# Shaping a nanobody against a leucine-rich repeat protein

The target was a leucine-rich repeat protein, or possibly one domain of it. The binding site spanned several helices and their neighboring loops, mixing hydrophobic side chains with acidic ones. The binder was a 115-residue nanobody.

Target sequence: MIPTDLYRYSPEQRQALADDPTTSPALLRQLAGDSLTWIKVSVASNPSTPEDVLCDLAHTGDTLLRLMIAENPSTPSDLLDELSLTDDPDILFALLTHPHTSDSLARSLGKRLHHIEQARG

Starting nanobody: QVQLQESGGGLVQPGGSLRLSCAASGSGIRIFIWGWYRQPPGKQREWVATIENNGIIYYADSVKGRFAISRDNAKNTVYLQMNDLKPEDTAVYYCNALAPRPLSWGQGTQVTVSS

A model of the two together, with the target as the first chain:
């Protein structure tokens, strides 16, 4: 029940753990609940973060976390499909260039980004 | 590639002030979260302050109340106003992005606080 005592670590130490691709999945799961946004950002960006943790972070609705997950090379294609339900051009552009984006999503994203650019100018 | 260039360091007496700047140059740069870090002599680089694009700011306990971080998005620049400087603030100061991803570290700027 009691997790690793992360509250005794400094923000720098917690970020170092969140950035380290060798940090255990259990510890990354704990760090995903950190009160500091930028530590959660580091977890969302970590290529070793478990898929369920990425899903949980995406479900918070935070746009920056969703952007980081869209740029994480380990994010699975079904989560990328979910993330594509937005008009945020930064997220859509990240998805367009992601190695796990499906062919059908990539075609849809190209058209949607072109339309967004036309509407803006 | 994106390059970071820190400036504004120098030698100052205890109680003095300095204003550091860090500019990002390169094509297609979008930095959502800036951070300032420092590396004291013989120690590892440590976090100092963070500013998010939405205005949320965090400080390390050791600098809270004395340092002020700010940003100018039009210039892709982050600033650190350092007041009431102490000898323990002596370090090479670095900036970096925390979001969307870390950039290559710049050379840093030396701050030396001595009587």
């Amino acid at each position: 029940m009691i997790p690793t005592d992360l509250y005794r670590y400094s923000p720098e130490q917690r970020q170092a753990l969140a950035d380290d691709p060798t940090t255990s999945p259990a510890l990354l799961r704990q760090l995903a609940g950190d009160s500091l946004t930028w530590i959660k950002v580091s977890v969302a960006s970590n290529p070793s973060t478990p898929e369920d943790v990425l899903c949980d972070l995406a479900h918070t609705g935070d746009t920056l976390l969703r952007l980081m997950i869209a740029e994480n090379p380990s994010t699975p294609s079904d989560l990328l499909d979910e993330l594509s339900l937005t008009d945020d051009p930064d997220i859509l552009f990240a998805l367009l260039t992601h190695p796990h984006t499906s062919d059908s999503l990539a075609r849809s994203l190209g058209k949607r980004l072109h339309h967004i650019e036309q509407a803006r100018g | 590639q994106v390059q970071l260039q820190e400036s504004g360091g120098g030698l100052v007496q205890p109680g003095g002030s300095l204003r550091l700047s860090c500019a990002a140059s390169g094509s297609g740069i979008r930095i959502f979260i800036w951070g300032w870090y420092r590396q004291p002599p013989g120690k590892q680089r440590e976090w100092v302050a963070t500013i998010e694009n939405n205005g949320i700011i965090y400080y390390a306990d050791s600098v809270k109340g004395r340092f002020a971080i700010s940003r100018d998005n039009a210039k892709n620049t982050v600033y650190l106003q350092m007041n009431d400087l102490k000898p323990e603030d002596t370090a090479v100061y670095y900036c970096n992005a925390l979001a969307p991803r870390p950039l290559s570290w710049g050379q840093g700027t030396q701050v030396t606080v001595s009587s």

All structures and binding effects here were computed rather than measured, and could be mistaken. Numbering runs sequentially along each chain and follows no antibody scheme.

At the start, the target's W38 was surrounded by nanobody residues I33, W47, T50, Y58 and L98. In the first binding loop, CDR1, F32 lay against target L64 and L67, while R30 formed a salt bridge with target D90. E52 in CDR2 touched target T37, and P100 in CDR3 met target M68. Each step was built on, and compared with, the best sequence so far, called the working design.

## Step 1: F32M

The predicted consequence of F32M was a loss of binding. The CDR1 phenylalanine had rested on target L64 and L67, and with methionine the nanobody could not be placed reliably. A flat, rigid ring may suit those leucines better than a flexible chain. F32 stayed.

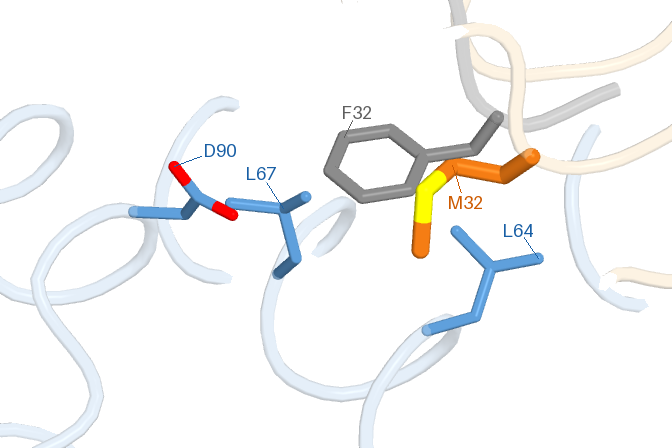
F32M near target L64, L67 and D90, with the old side chain in gray, the new one in orange and target residues in blue. Dashes in these pictures mark polar contacts in a single prediction; the text counts only contacts that most of the models share.

## Step 2: Y58D + R101G

With Y58D + R101G, the nanobody was predicted to bind less tightly. Y58 in CDR2 had touched target L36 and W38, whereas R101 in CDR3 had no consistent partner. The variant's position was uncertain, and neither substitution could be blamed individually. The pair was dropped.

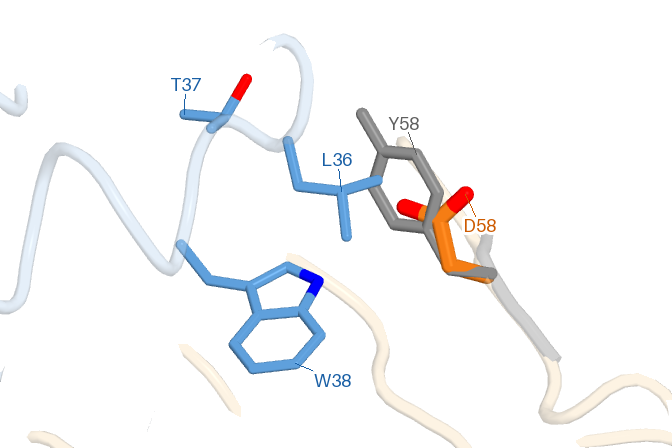
Y58D near target L36, T37 and W38, with the variant overlaid on the earlier design's pose.

## Step 3: F32Y + Y58D + P102Q

The computed effect of F32Y + Y58D + P102Q on binding was strongly favorable. Y32 kept the ring against target L64 and L67 and also reached target D90 with a hydrogen bond, a natural pairing of hydroxyl and carboxylate. D58 touched target L36 but no longer W38. Position 102 in CDR3 made no stable contact before or after.

Elsewhere, R101 settled against target E71 and formed a backbone hydrogen bond to it, while framework W47 shifted its packing from target E12 to L36. The tyrosine offered a plausible explanation for the gain, but this step did not isolate it. All three substitutions entered the working design.

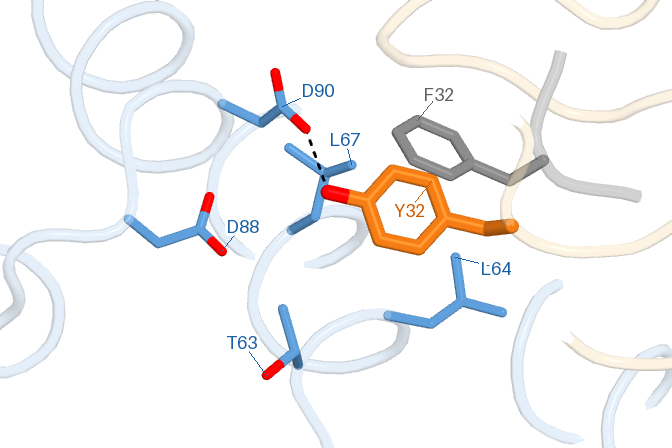
F32Y with target T63, L64, L67, D88 and D90.

## Step 4: R101G

R101G was predicted to destabilize the complex severely. Glycine removed the CDR3 side chain that now lay against target E71, and no dependable binding arrangement emerged. Lost packing, lost positive charge near an acid, or a floppier loop could each have contributed. R101 was kept.

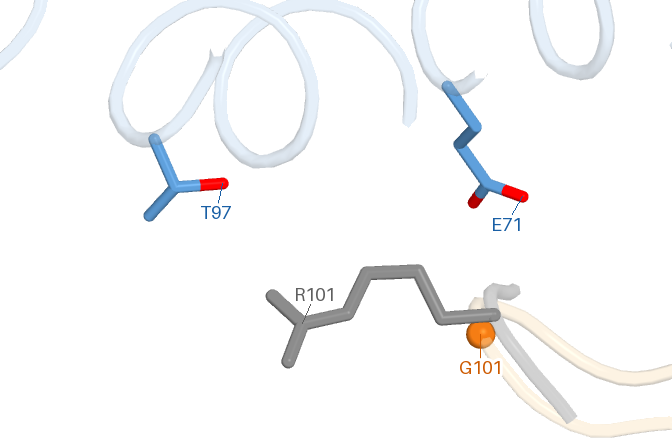
R101G near target E71 and T97, superimposed on the earlier design's pose.

## Step 5: L98I

L98I brought a large loss in predicted binding. In the working design, this CDR3 leucine sat against target L64 and M68. Isoleucine is the same size but branches closer to the backbone, and with it the docking became uncertain. This suggested that shape mattered here as well as hydrophobicity. The substitution was discarded.

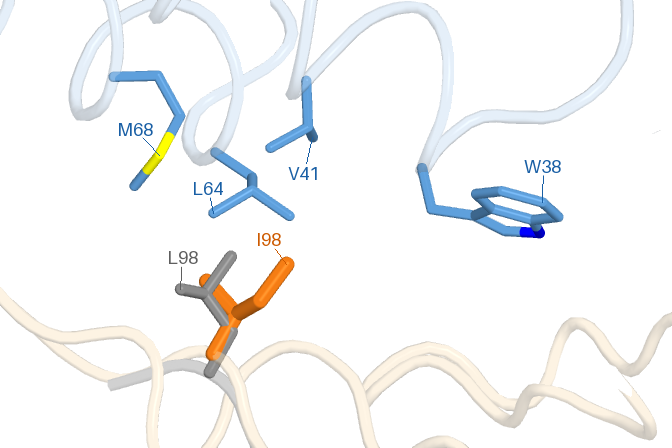
L98I among target W38, V41, L64 and M68.

## Step 6: R101H

With R101H, the modelled nanobody bound far less tightly. Histidine is shorter than arginine and mostly uncharged, so it may have been a poor partner for target E71, although the complex was too uncertain to show this. The working design was unchanged.

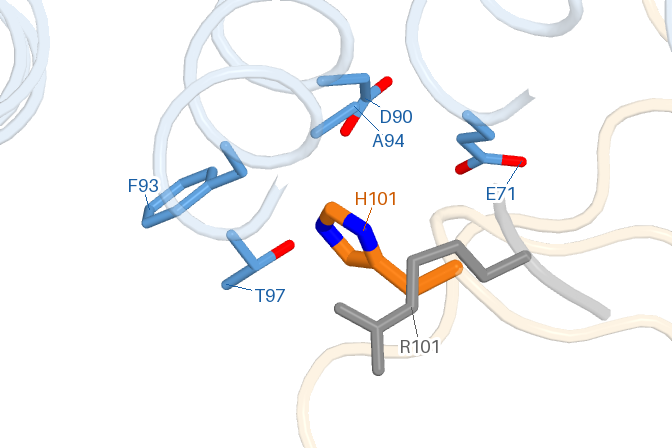
R101H with target E71, D90, F93, A94 and T97.

## Step 7: L98E

The predicted effect of L98E was strongly unfavorable. It replaced the leucine touching target L64 and M68 with a carboxylate, which is usually costly to bury against nonpolar groups. That was a likely cause, though there was no reliable structure to inspect. L98 stayed.

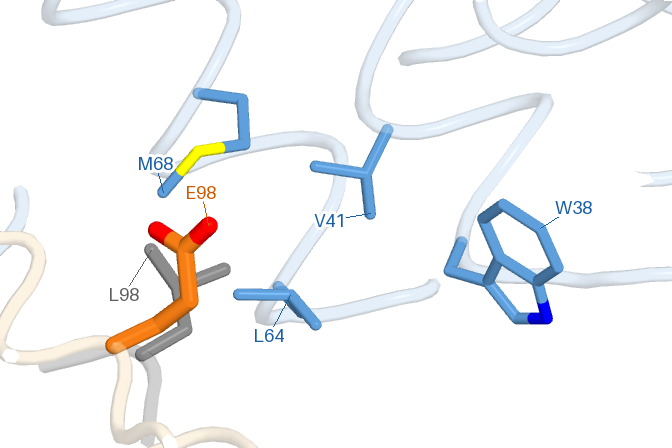
L98E among target W38, V41, L64 and M68.

## Step 8: R30I + E52K + L98V

R30I + E52K + L98V was computed to be highly destabilizing for binding. It removed the CDR1 arginine that paired with target D88 and D90, reversed the charge of the CDR2 glutamate bonded to target T37, and shortened the CDR3 leucine. The variant found no clear placement, and the three effects could not be separated. None was retained.

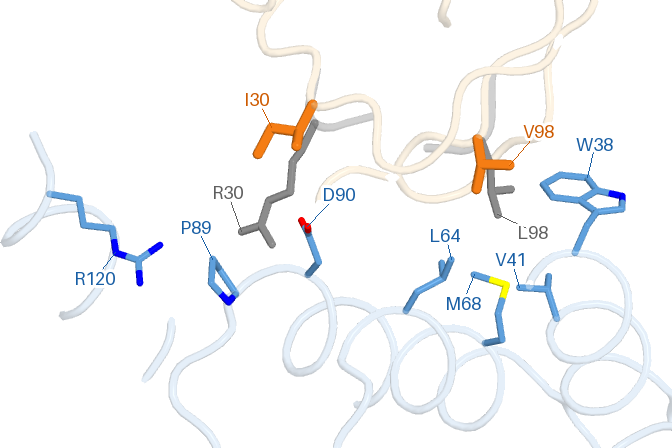
L98V and R30I on the earlier design's pose, with target residues including W38, L64, M68 and D90.

## Step 9: R30V + I33G + L98W

R30V + I33G + L98W produced a steep drop in predicted binding. Valine could not reproduce R30's salt bridges, glycine removed a CDR1 side chain touching target L64, and tryptophan may have crowded target L64 and M68. Without a trustworthy complex, these remained possibilities. The set was rejected.

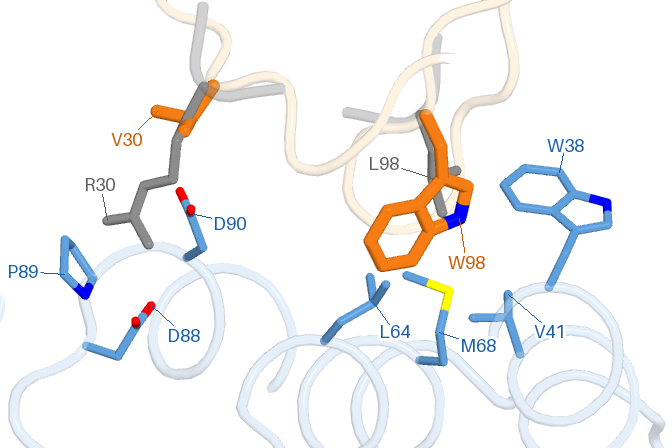
L98W and R30V on the earlier design's pose, with target residues including W38, L64, M68, D88 and D90.

## Step 10: I33L + P100A

With I33L + P100A, the nanobody was predicted to bind more tightly. I33 had touched only target L64 in the working design, whereas L33 also reached target T37 and W38. In CDR3, A100 kept proline's contact with target D90 but gave up L67, and the nanobody's E52 gained contact with target L64.

Leucine's branching, farther from the backbone, may have filled this patch better, although removing proline could also have helped CDR3 settle. Both substitutions were carried forward.

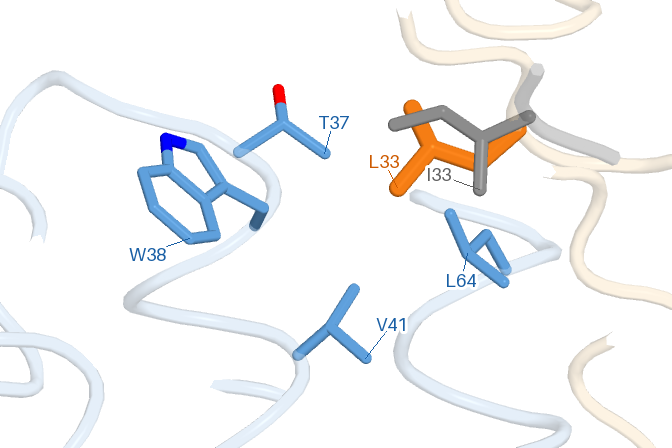
I33L beside target T37, W38, V41 and L64.

## Step 11: L33M + E52L

The computed effect of L33M + E52L was very unfavorable. L33 had fitted against target T37, W38 and L64. E52 had hydrogen-bonded to target T37 while sitting near another negative charge, target D62. Leucine would remove that repulsion along with the hydrogen bond, but the docking was too doubtful to weigh this against the methionine's effect. Both were dropped.

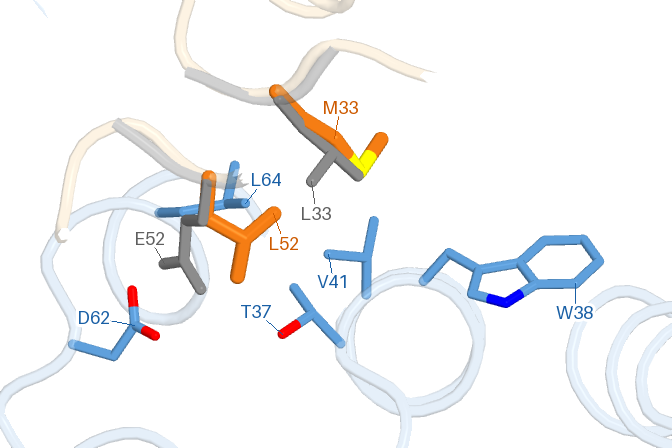
E52L and L33M overlaid on the earlier design's pose, near target T37, W38, V41, D62 and L64.

## Step 12: R30Y + Y32H + N54L

R30Y + Y32H + N54L was predicted to weaken the complex greatly. R30 and Y32 had both engaged target D90, with R30 also reaching target D88, while N54 in CDR2 only grazed target D62. No convincing arrangement emerged. Disturbing CDR1's hold on the aspartates seemed the likeliest cause, and the working design stood.

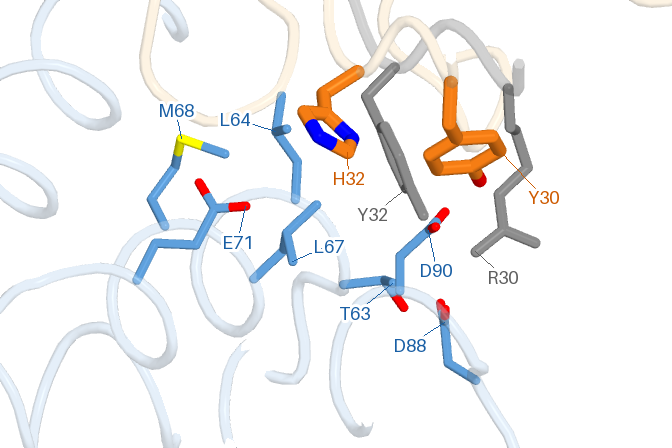
Y32H and R30Y with target residues including L64, L67, D88 and D90.

## Step 13: I56K

I56K gave a gain in predicted binding. The CDR2 isoleucine had only brushed target T37 and D62, whereas lysine formed a hydrogen bond to the backbone of target S35. A long side chain with a donor at its tip apparently suited this loop, and positive charge may also have helped near target D62. K56 joined the working design.

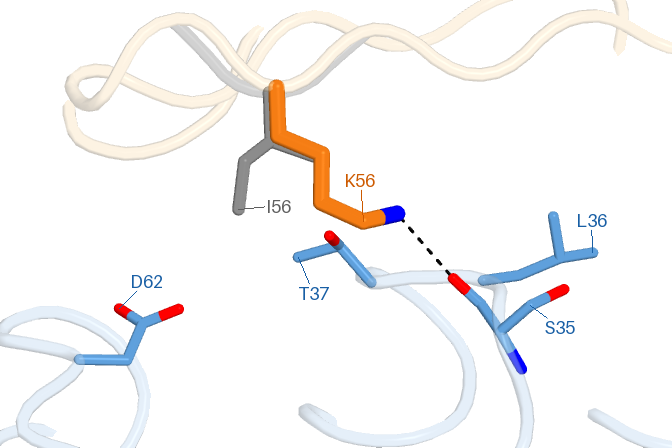
I56K beside target S35, L36, T37 and D62.

## Step 14: R101G

With R101G in this newer background, the nanobody was predicted to bind much less tightly. Glycine kept the backbone hydrogen bond to target E71 but lost arginine's packing against that residue and its hydrogen bond to target T97. The nanobody's L33, E52 and D58 also lost contacts, while its R30 and T50 gained some. The backbone bond alone seemed insufficient, and the arginine remained.

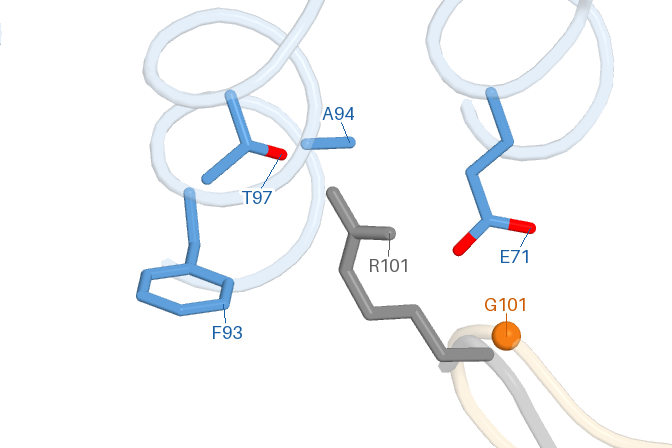
R101G with target E71, F93, A94 and T97.

## Step 15: Y32F + D58V + L103I

The modelled effect of Y32F + D58V + L103I on binding was sharply unfavorable. F32 still touched target L64, L67 and D90 but lacked the hydrogen bond to D90. D58 had by now bonded to the backbone of target T37, whereas V58 merely skimmed target L36. Position 103 in CDR3 had no lasting contact either way.

K56 also lost its bond to target S35, although R30 gained a salt bridge with target D90. The pattern pointed to the lost hydrogen bonds without singling one out. The set was discarded.

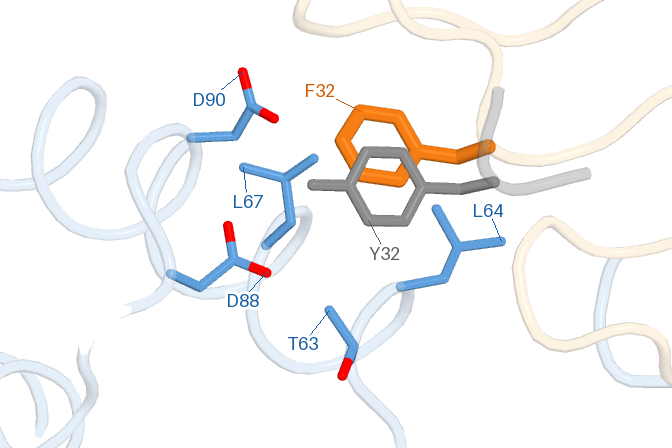
Y32F with target T63, L64, L67, D88 and D90.

## Step 16: Y32K + L33F

Y32K + L33F was computed to destabilize binding heavily. Lysine removed the ring lying on target L64 and L67, and phenylalanine added bulk where L33 met target T37, W38 and L64. Either could have spoiled CDR1's fit, but the nanobody's placement was unresolved. Neither was kept.

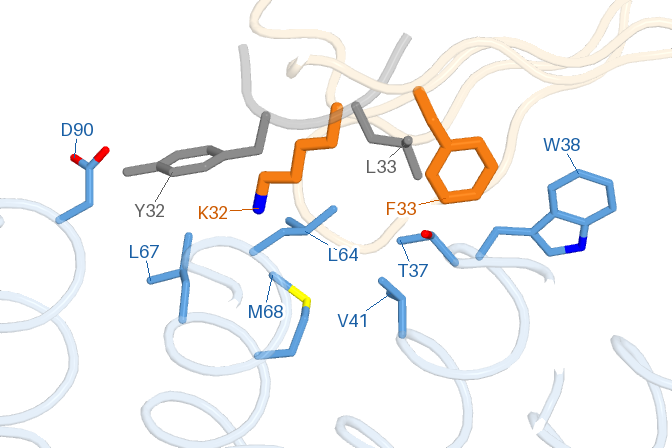
Y32K and L33F with target residues including T37, W38, L64, L67 and D90.

## Step 17: D58W

D58W caused a large loss in predicted binding and left no reliable complex. Aspartate had touched target L36 and bonded to the backbone of target T37. Tyrosine had been accommodated here at the start, so the problem may have been tryptophan's greater bulk, the missing carboxylate, or both. D58 stayed.

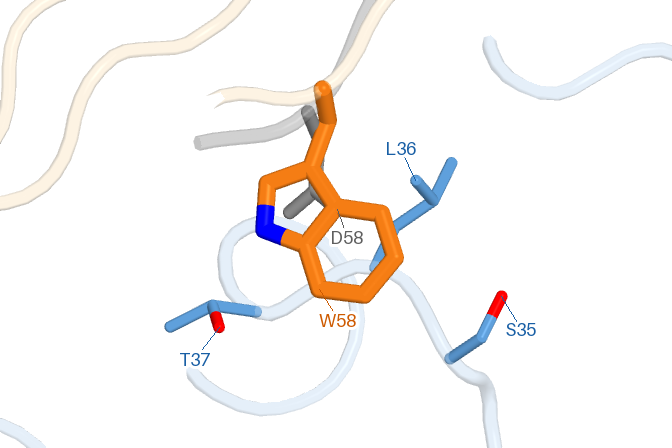
D58W beside target S35, L36 and T37.

## Step 18: A99L

With A99L, the nanobody was predicted to bind more tightly. Neither side chain at this CDR3 position touched the target consistently, so direct contacts did not explain the gain. Framework Y37 newly met target W38, hinting at an indirect adjustment. R30 also gained a salt bridge with target D90, but it had done so in steps 14 and 15 too. L99 was kept.

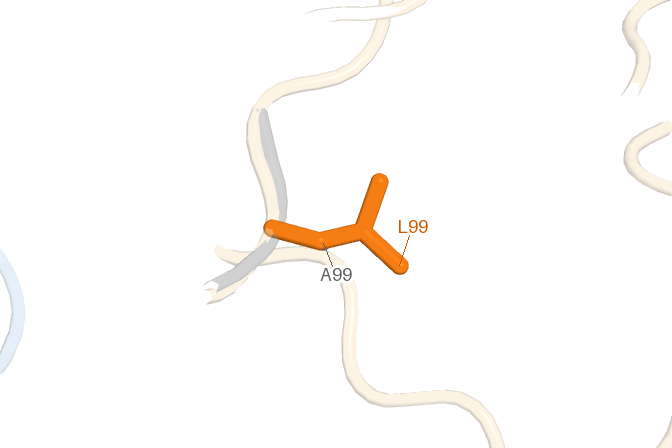
A99L, with no target residue close enough to be drawn.

## The final design

The best design carried F32Y + I33L + I56K + Y58D + A99L + P100A + P102Q. It was predicted to bind far better than the starting nanobody, and its interface was modelled with confidence.

Final sequence: QVQLQESGGGLVQPGGSLRLSCAASGSGIRIYLWGWYRQPPGKQREWVATIENNGKIDYADSVKGRFAISRDNAKNTVYLQMNDLKPEDTAVYYCNALLARQLSWGQGTQVTVSS

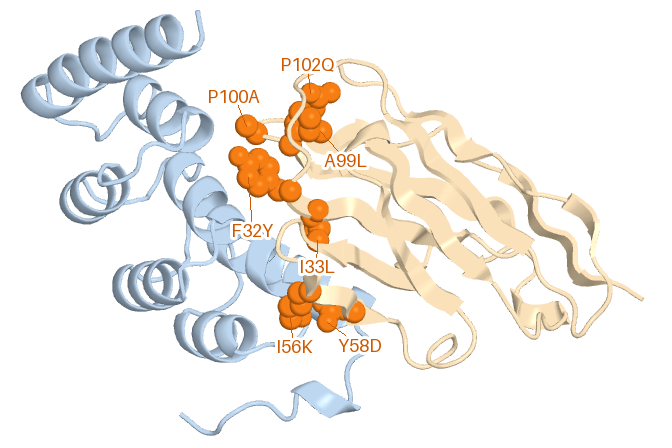
The final complex, with the target in pale blue, the nanobody in pale orange and side chains that differ from the start as orange spheres.

## What this target wants

The predictions favored closely fitted hydrophobic side chains over target W38, L64, L67 and M68. The nanobody supplied Y32, L33 and L98, supported by framework Y37 and W47. Position 98 appeared especially sensitive, since even isoleucine fared badly. Leucine was also preferred to alanine at 99, apparently indirectly.

Around that core, the models favored polar partners. Nanobody R30 and Y32 engaged the target's D88–D90 patch, and R101 met target E71 and T97. Along target S35–T37, the preferred nanobody offered hydrogen bonds from E52, K56 and D58. Single substitutions supported K56, D58 and R101, whereas the case for R30, L33, E52 and Y32's hydroxyl rested on combined changes.

The predictions argued against losing the nanobody's ring at 32, reshaping or charging its leucine at 98, shortening its arginine at 101, or trading its polar contacts for hydrophobic side chains.